Shaping a nanobody against a nuclear transport factor 2 family protein

The starting design was a 124-residue nanobody set against a nuclear transport factor 2 family protein from Aestuariivirga sp., possibly a single domain of it. All structures here were computed, and every change in binding is a model's prediction rather than a measurement.

Target sequence: MGLDPVALVVSYHKALNRYDAEEVKRFFAPDARYLSPGVNGAIAGRDAIIAAFSAYFAEHPDQHAVDESIVALNPCAARSVWRLAATSTSTGEAYERRGTETVTFDESGLIVSVVVEDQ

Starting nanobody sequence: QVQLVESGGSLVQPGGSLRLSCAASGRTLSHYIIGWFRQAPGKEREFVAAINWSSGSTNYADSAKGRFTLSRDNTKNTVYLQMNSLKPDDTAVYYCAAGFPFTPLTSTDSVNYWGQGTQVTVSS

Predicted structure:
Amino acid sequence: MGLDPVALVVSYHKALNRYDAEEVKRFFAPDARYLSPGVNGAIAGRDAIIAAFSAYFAEHPDQHAVDESIVALNPCAARSVWRLAATSTSTGEAYERRGTETVTFDESGLIVSVVVEDQ
Amino acid sequence: QVQLVESGGSLVQPGGSLRLSCAASGRTLSHYIIGWFRQAPGKEREFVAAINWSSGSTNYADSAKGRFTLSRDNTKNTVYLQMNSLKPDDTAVYYCAAGFPFTPLTSTDSVNYWGQGTQVTVSS
């Protein structure tokens, strides 16, 4: 395999924090899946994932995420424990989200799966 | 901007059925998860069910599983919540909500759009 999944997640999260949908797109395999447990459901396919990120960045321009730790689960996957600062759409006040994210890569280092679990 | 308008709230007897509608307008729904929250008097809004517009995938709160069913009509930009086997505990104002799949819709902090609400009352 020869991948460094921790380094790949670090790079991917930096692109997310720059709000650059075209940069983020380069991380994804064409048929990747993005899963958020509970109400958020799955997004299937790179094009749909990036279209959703583009709309999301426009509507949530002030969020910022920090990885508190990232560990390799195997040669092709890593899990982040993260926290994120944002503004509540309901109250307008600052709030914080916490959770985990597991990112799985194919042999070429492209993301095939992202699974997010909020705390 | 997305506008959400609920309809279909009514008084029904225990064991009865009711279908709520949430009509959306303003922009394409393909980026959103559309769902339902409810609020009983004196309680916080709680998640009921949600559907990913593009995939059709659904999620239900434990209280709704097996009794409530979500569906969508792409031609009318409408989500339906079919509620069966209604109980007095289901009495609440039901709100349609829209958010992104990147954030938990179970939290009101990241809901982008709310409807005005429709009252459901389950009473003999």

Residues are numbered sequentially along each chain, without an antibody numbering scheme. The nanobody made most of its contacts through CDR3, its third binding loop. There, Phe100 and Phe102 lay against a target helix bearing Tyr56, with Phe102 also reaching the target's strand residues Tyr34 and Ile43. In CDR1, Arg27 formed a salt bridge with target Glu59, while CDR2 met the target loop at Gly38 and Val39. Each new design was compared with the baseline, the best design up to that point.

The first design changed Asn59 to Gly in CDR2, and this was expected to help. The asparagine had packed on target Gly38 and Val39 and hydrogen-bonded to the Gly38 backbone, whereas glycine made no steady contact. Lost contacts do not explain a gain, but removing the side chain may have let the target loop settle more comfortably. This design became the baseline.

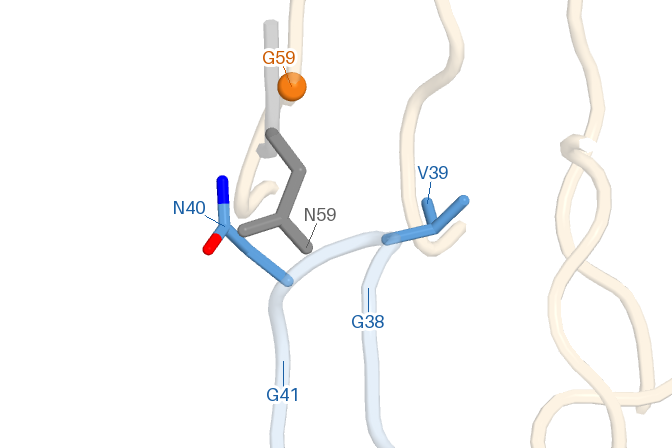
Asn59 to Gly near target Gly38, Val39 and Asn40, with the old side chain gray, the new one orange and target residues blue. The close-ups each come from a single predicted structure, whose polar contacts are dashed; a bond that most other predictions lack is treated as absent in the text.

Replacing Val111 with Tyr in CDR3 was also predicted to help. Valine had only grazed target Thr89, and tyrosine found no steady partner, but the nanobody shifted on the target. Binder Thr58 gained a backbone hydrogen bond with target Asn40, and binder Thr103 with target Ser36, while Phe102 lost its contacts with target Ile43 and Arg97. The benefit was probably indirect, and Tyr111 was kept.

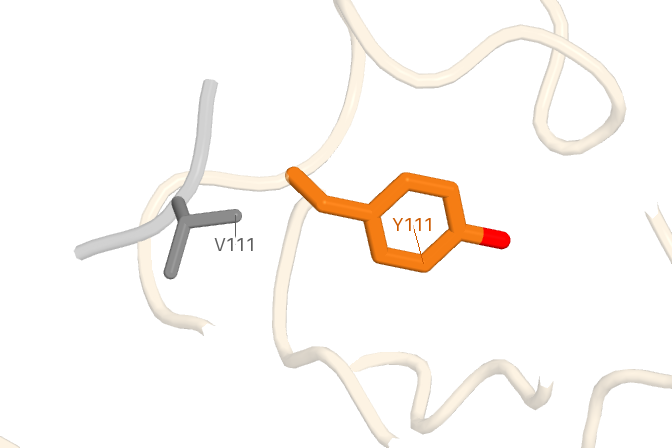
Val111 to Tyr, with no target residue near enough to be drawn.

Pro104 to Glu, in CDR3, was expected to hurt badly. Proline had rested on target Pro37, Val116 and Asp118; with glutamate, the complex could not be modelled reliably. A negative charge beside Asp118, in place of a nonpolar ring, was a plausible cause. Proline stayed.

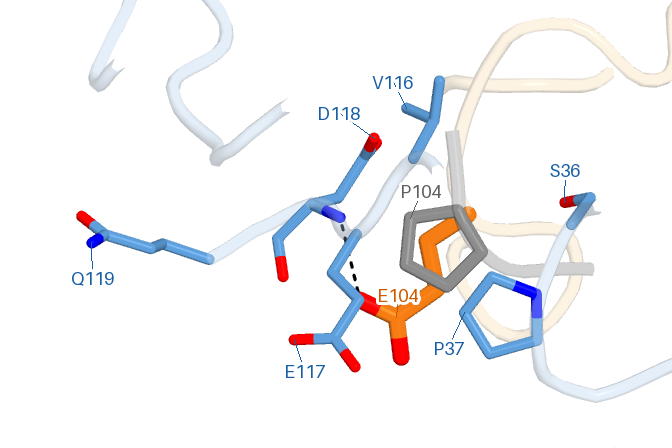
Pro104 to Glu near target Pro37, Val116 and Asp118.

The next design combined Gly59 to Asn, Thr103 to Pro and Ser110 to Gly, and was predicted to hurt greatly. Thr103 had packed on target Trp82 and made a backbone hydrogen bond with target Ser36, while the other two positions had little or no contact. Proline lacks an amide hydrogen and restricts the backbone, but no dependable complex emerged and the replacements could not be judged separately. None was kept.

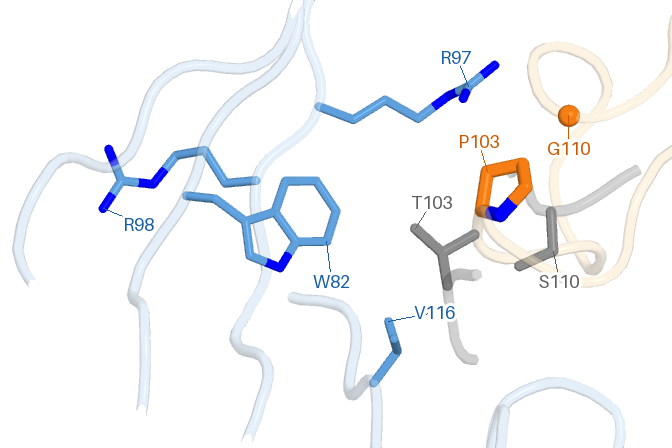
Thr103 to Pro and Ser110 to Gly, with target Trp82, Arg97 and Val116.

Changing Leu105 to Lys in CDR3 was expected to hurt severely. Leucine had packed on target Ser36 and Val39, with backbone hydrogen bonds to Ser36 and Pro37. The lysine design had no trustworthy placement, perhaps because a charged tip suited the greasy Val39 side chain poorly. Leucine was retained.

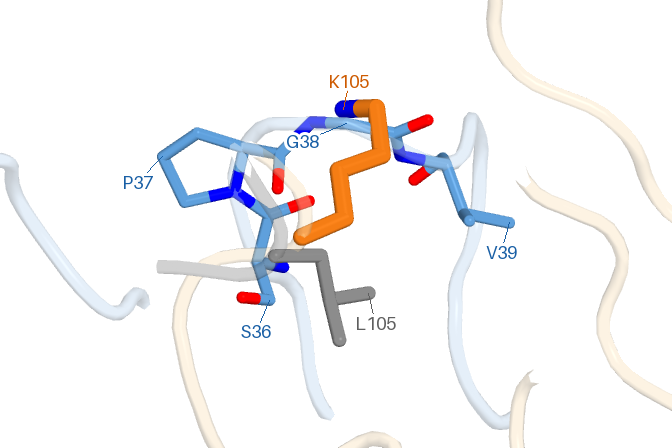
Leu105 to Lys, laid onto the earlier design's pose beside target Ser36, Pro37 and Val39.

His31 to Tyr, Pro101 to Ile and Asn112 to Asp were together expected to help. In CDR1, Tyr31 added target Ala52 to the histidine's helix contacts with Ala51 and Ala55. Ile101 gave up proline's backbone hydrogen bond to target Ser36 but spread across Tyr34, Ser36, Gly41, Ala42 and Ile43, a strand surface suited to a branched hydrophobic side chain. Asp112 kept a hydrogen bond to target His60, lost the one to Glu59, and turned the one to Arg97 into a salt bridge. Any of the three could have contributed, and all entered the baseline.

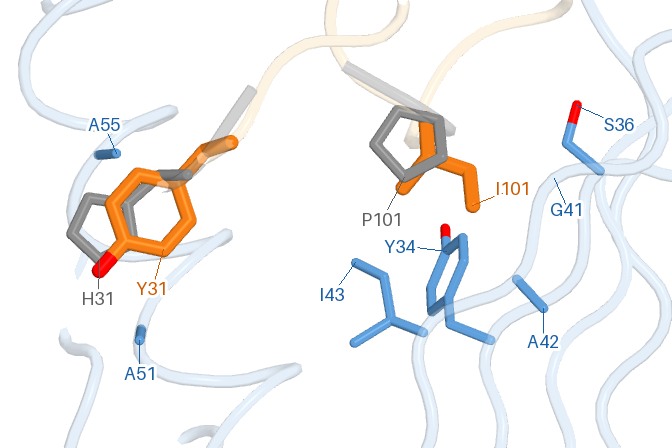
Pro101 to Ile and His31 to Tyr, with target Tyr34, Ser36, Ile43, Ala51 and Ala55.

Asp109 to Gly, in CDR3, was predicted to hurt considerably. The aspartate's backbone had hydrogen-bonded to target Arg97, but glycine only brushed target Glu93 and Tyr95. The nanobody moved, and its Phe47 and Ala50 came away from target Val39. Because the lost bond had used the backbone, the cause may have been a change in loop shape within this particular sequence. The baseline stood.

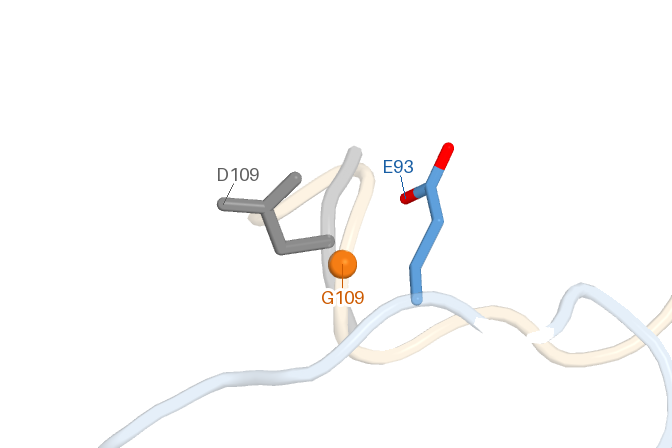
Asp109 to Gly near target Glu93, with the old binder laid onto the new pose.

A design carrying Gly59 to Val, Ile101 to Arg and Tyr111 to Asp was expected to hurt markedly. Gly59 and Tyr111 had only skimmed the target, whereas Ile101 had covered the strand surface around target Tyr34 and Ile43. Arginine would bring charge to that largely nonpolar patch, although without a credible complex the loss could not be assigned to it. All three were discarded.

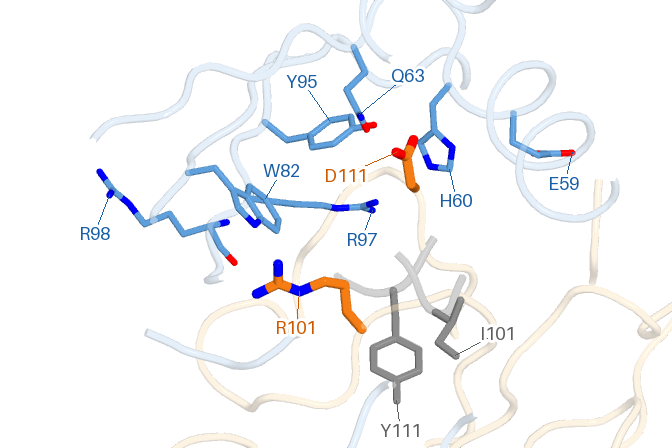
Ile101 to Arg and Tyr111 to Asp, laid onto the earlier design's pose, with target His60, Trp82, Tyr95 and Arg97.

Thr103 to Phe, Pro104 to Leu and Asp109 to Gly together were expected to make little difference. Phe103 kept threonine's packing on target Trp82 and Arg97 and added Tyr56. Leu104 touched target Pro37 and Asp118, giving up proline's broader footing from Trp82 to Glu117. This time Gly109 preserved the backbone hydrogen bond to Arg97, suggesting that its effect depended on its neighbours. Gains and losses may have cancelled, and the baseline was unchanged.

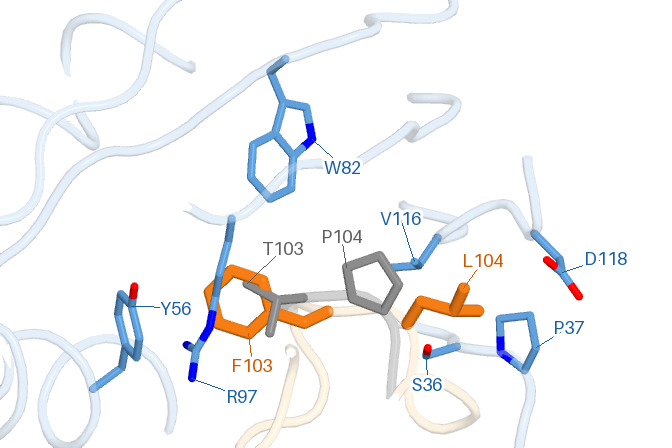
Pro104 to Leu and Thr103 to Phe, with target Pro37, Tyr56, Trp82, Arg97 and Asp118.

Introducing Tyr31 to Trp, Phe102 to Tyr and Pro104 to Tyr was predicted to hurt a great deal. Tyr31 had lain on the target's helix alanines, Phe102 among target Tyr34, Ala52, Phe53 and Tyr56, and Pro104 against target Trp82 and Val116. Each replacement added bulk, and Tyr102 brought a hydroxyl to a hydrophobic site. Crowding was possible, but no convincing complex was obtained to show where. The design was dropped.

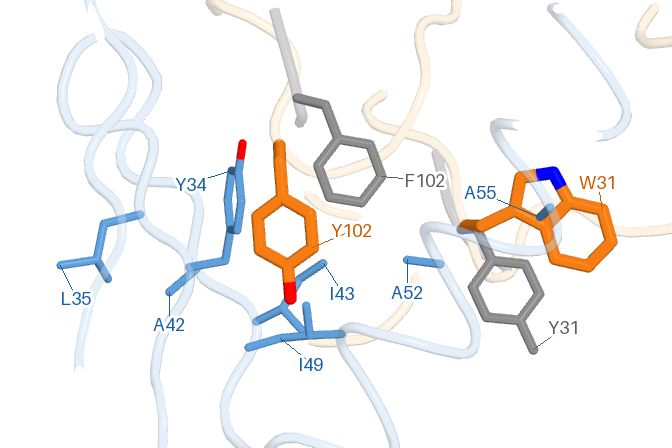
Phe102 to Tyr and Tyr31 to Trp, laid onto the earlier design's pose, with target Tyr34, Ile43, Ala52 and Ala55.

Ser57 to Gly in CDR2, with Ser107 to Ala and Ser110 to Gly in CDR3, was expected to hurt substantially. The serines had made only glancing contact with target Asn40, Asp118 and Arg97, respectively, yet the new design could not be placed with confidence. Those contacts did not explain the result, and the serines stayed.

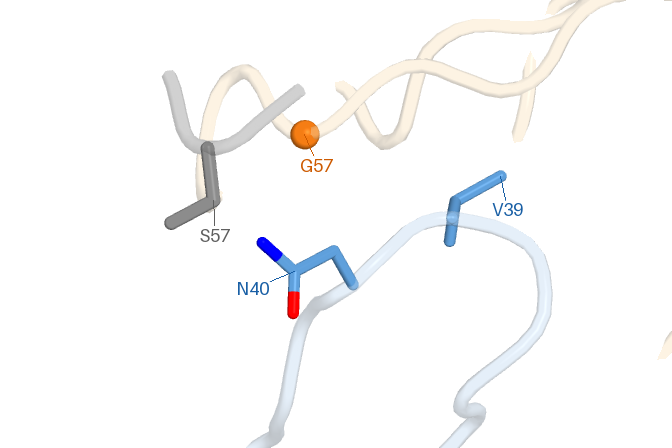
Ser57 to Gly beside target Val39 and Asn40.

The combination of Ile101 to Ser, Thr103 to Ser and Tyr113 to Asn was expected to hurt heavily. It shortened the side chains that had packed on target Tyr34 and Ile43, packed on Trp82 and Arg97, and hydrogen-bonded to Glu59, respectively. No reliable complex remained, possibly because the small polar residues covered too little surface. None was carried forward.

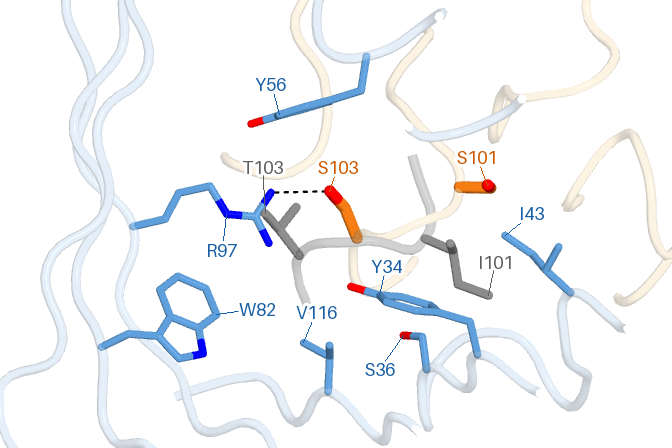
Ile101 to Ser and Thr103 to Ser, with target Tyr34, Ile43, Trp82 and Arg97.

Ile101 to Met, Leu105 to Phe and Thr106 to Tyr were jointly predicted to hurt sharply, and the nanobody shifted. Of isoleucine's packing partners, Met101 kept only target Ile43, though it gained a backbone hydrogen bond to Asn40. Phe105 still touched target Val39. Tyr106 traded threonine's contacts with target Gly38 and Asp118 for a hydrogen bond to the Gln119 backbone. Thinner packing on the strands may have contributed, but no replacement was isolated. The baseline held.

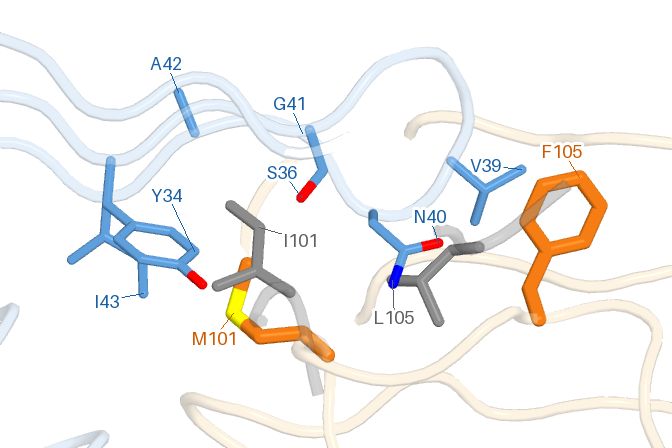
Ile101 to Met and Leu105 to Phe, with target Tyr34, Ser36, Val39 and Ile43.

Ser55 to Gly, in CDR2, was expected neither to help nor to hurt. Neither residue had a steady contact with the target. Binder Asn52 and Ser57 gained hydrogen bonds to the backbone of target Asn40, without evident benefit, and the replacement was not adopted.

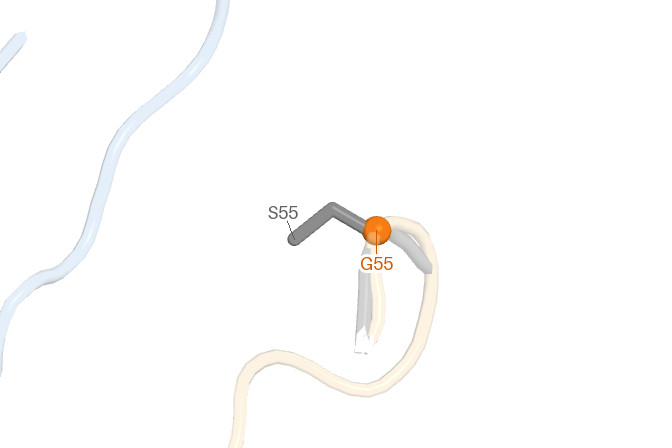
Ser55 to Gly, with no target residue close enough to appear.

A design with Thr103 to Phe, Thr106 to Arg and Ser110 to Gly was expected to help. Phe103 extended threonine's packing on target Trp82 and Arg97 to Tyr56 and Leu84, a hydrophobic cluster suited to an aromatic ring. Arg106 remained against target Gly38 and Asp118 and hydrogen-bonded to the Gly38 backbone; its positive charge may also have suited this acidic edge. Gly110 made a backbone hydrogen bond to target Arg97, which serine had scarcely reached. Although Pro104 lost some packing, the three together formed the new baseline, with individual credit unresolved.

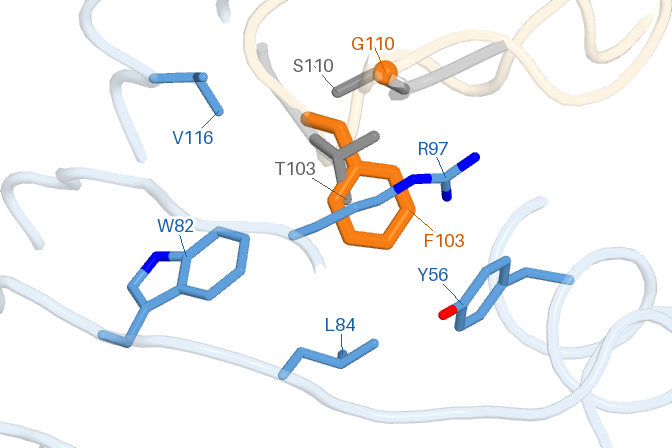
Thr103 to Phe and Ser110 to Gly, with target Tyr56, Trp82, Leu84 and Arg97.

Changing Gly59 to Asn on its own was predicted to hurt greatly. Glycine had hardly touched target Val39 and Asn40, while asparagine packed on Gly38 and hydrogen-bonded to its backbone. However, binder Phe47 and Ala50 lost their packing on Val39. Together with the first design, this suggested that a side chain here obstructed a better fit of the target loop. Glycine was retained.

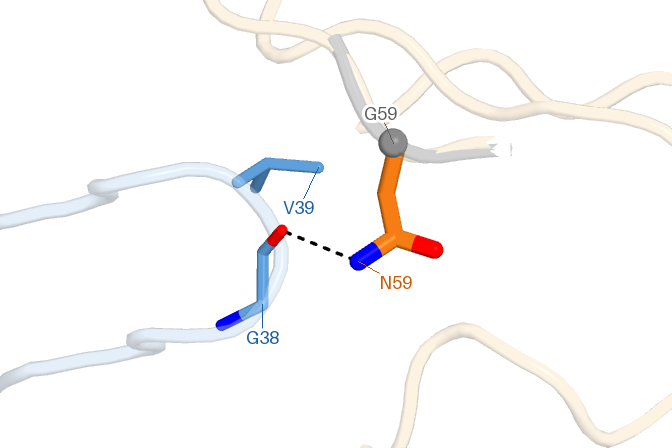
Gly59 to Asn near target Gly38 and Val39, with the old binder laid onto the new pose.

Tyr111 to Asp alone was expected to hurt badly. Tyrosine had lain just within reach of target Val39 and Arg97, whereas aspartate hydrogen-bonded to Tyr95 and formed a salt bridge with Arg97. Elsewhere, binder Asn52, Thr58 and Ile101 lost contacts with target Ala42, Asn40 and Tyr34, respectively. The attractive local bonds apparently came at the expense of the wider fit, and tyrosine stayed.

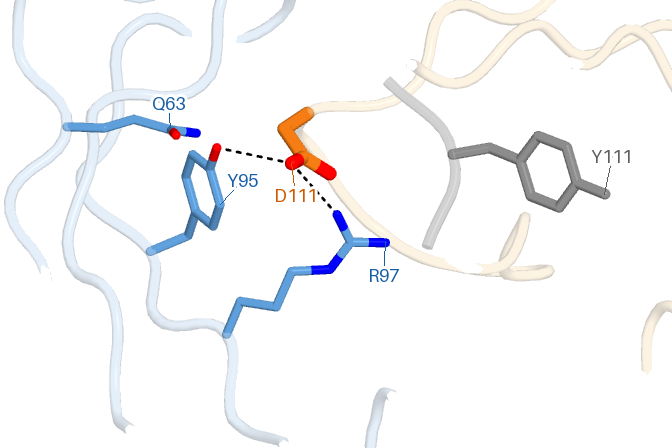
Tyr111 to Asp near target Tyr95 and Arg97, with the old binder laid onto the new pose.

The best design overall was therefore the last baseline, which differed from the start by Tyr31, Gly59, Ile101, Phe103, Arg106, Gly110, Tyr111 and Asp112. Its interface was modelled with confidence, and it was expected to bind far better than the starting nanobody.

Final nanobody sequence: QVQLVESGGSLVQPGGSLRLSCAASGRTLSYYIIGWFRQAPGKEREFVAAINWSSGSTGYADSAKGRFTLSRDNTKNTVYLQMNSLKPDDTAVYYCAAGFIFFPLRSTDGYDYWGQGTQVTVSS

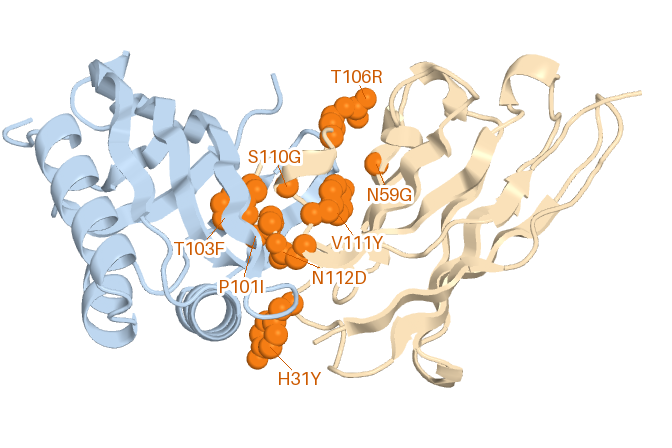
The whole final complex, with the target pale blue, the binder pale orange and the side chains that differ from the start as orange spheres.

The predictions favored a hydrophobic run in CDR3 at the center of the interface. Phe100 and Phe102 lay on the target helix around Tyr56, branched Ile101 on the strands at Tyr34 and Ile43, aromatic Phe103 against Trp82 and Leu84, Pro104 on Val116, and Leu105 on Val39. Binder Tyr31 covered the helix alanines. Polar groups lined the rim, with binder Arg27 and Tyr113 at target Glu59, Asp112 at His60 and Arg97, and Arg106 at Gly38 and Asp118. Several of these residues were introduced only in groups, so their separate worth remained uncertain.

The predictions also favored glycine at binder position 59 and tyrosine at 111, although neither made much contact. They disfavored Glu104, Lys105, Asn59 and Asp111, as well as Gly109 when introduced alone. On this target, the predictions favored keeping charge out of the central hydrophobic run and avoiding any new hydrogen bond or salt bridge that cost the packing around it.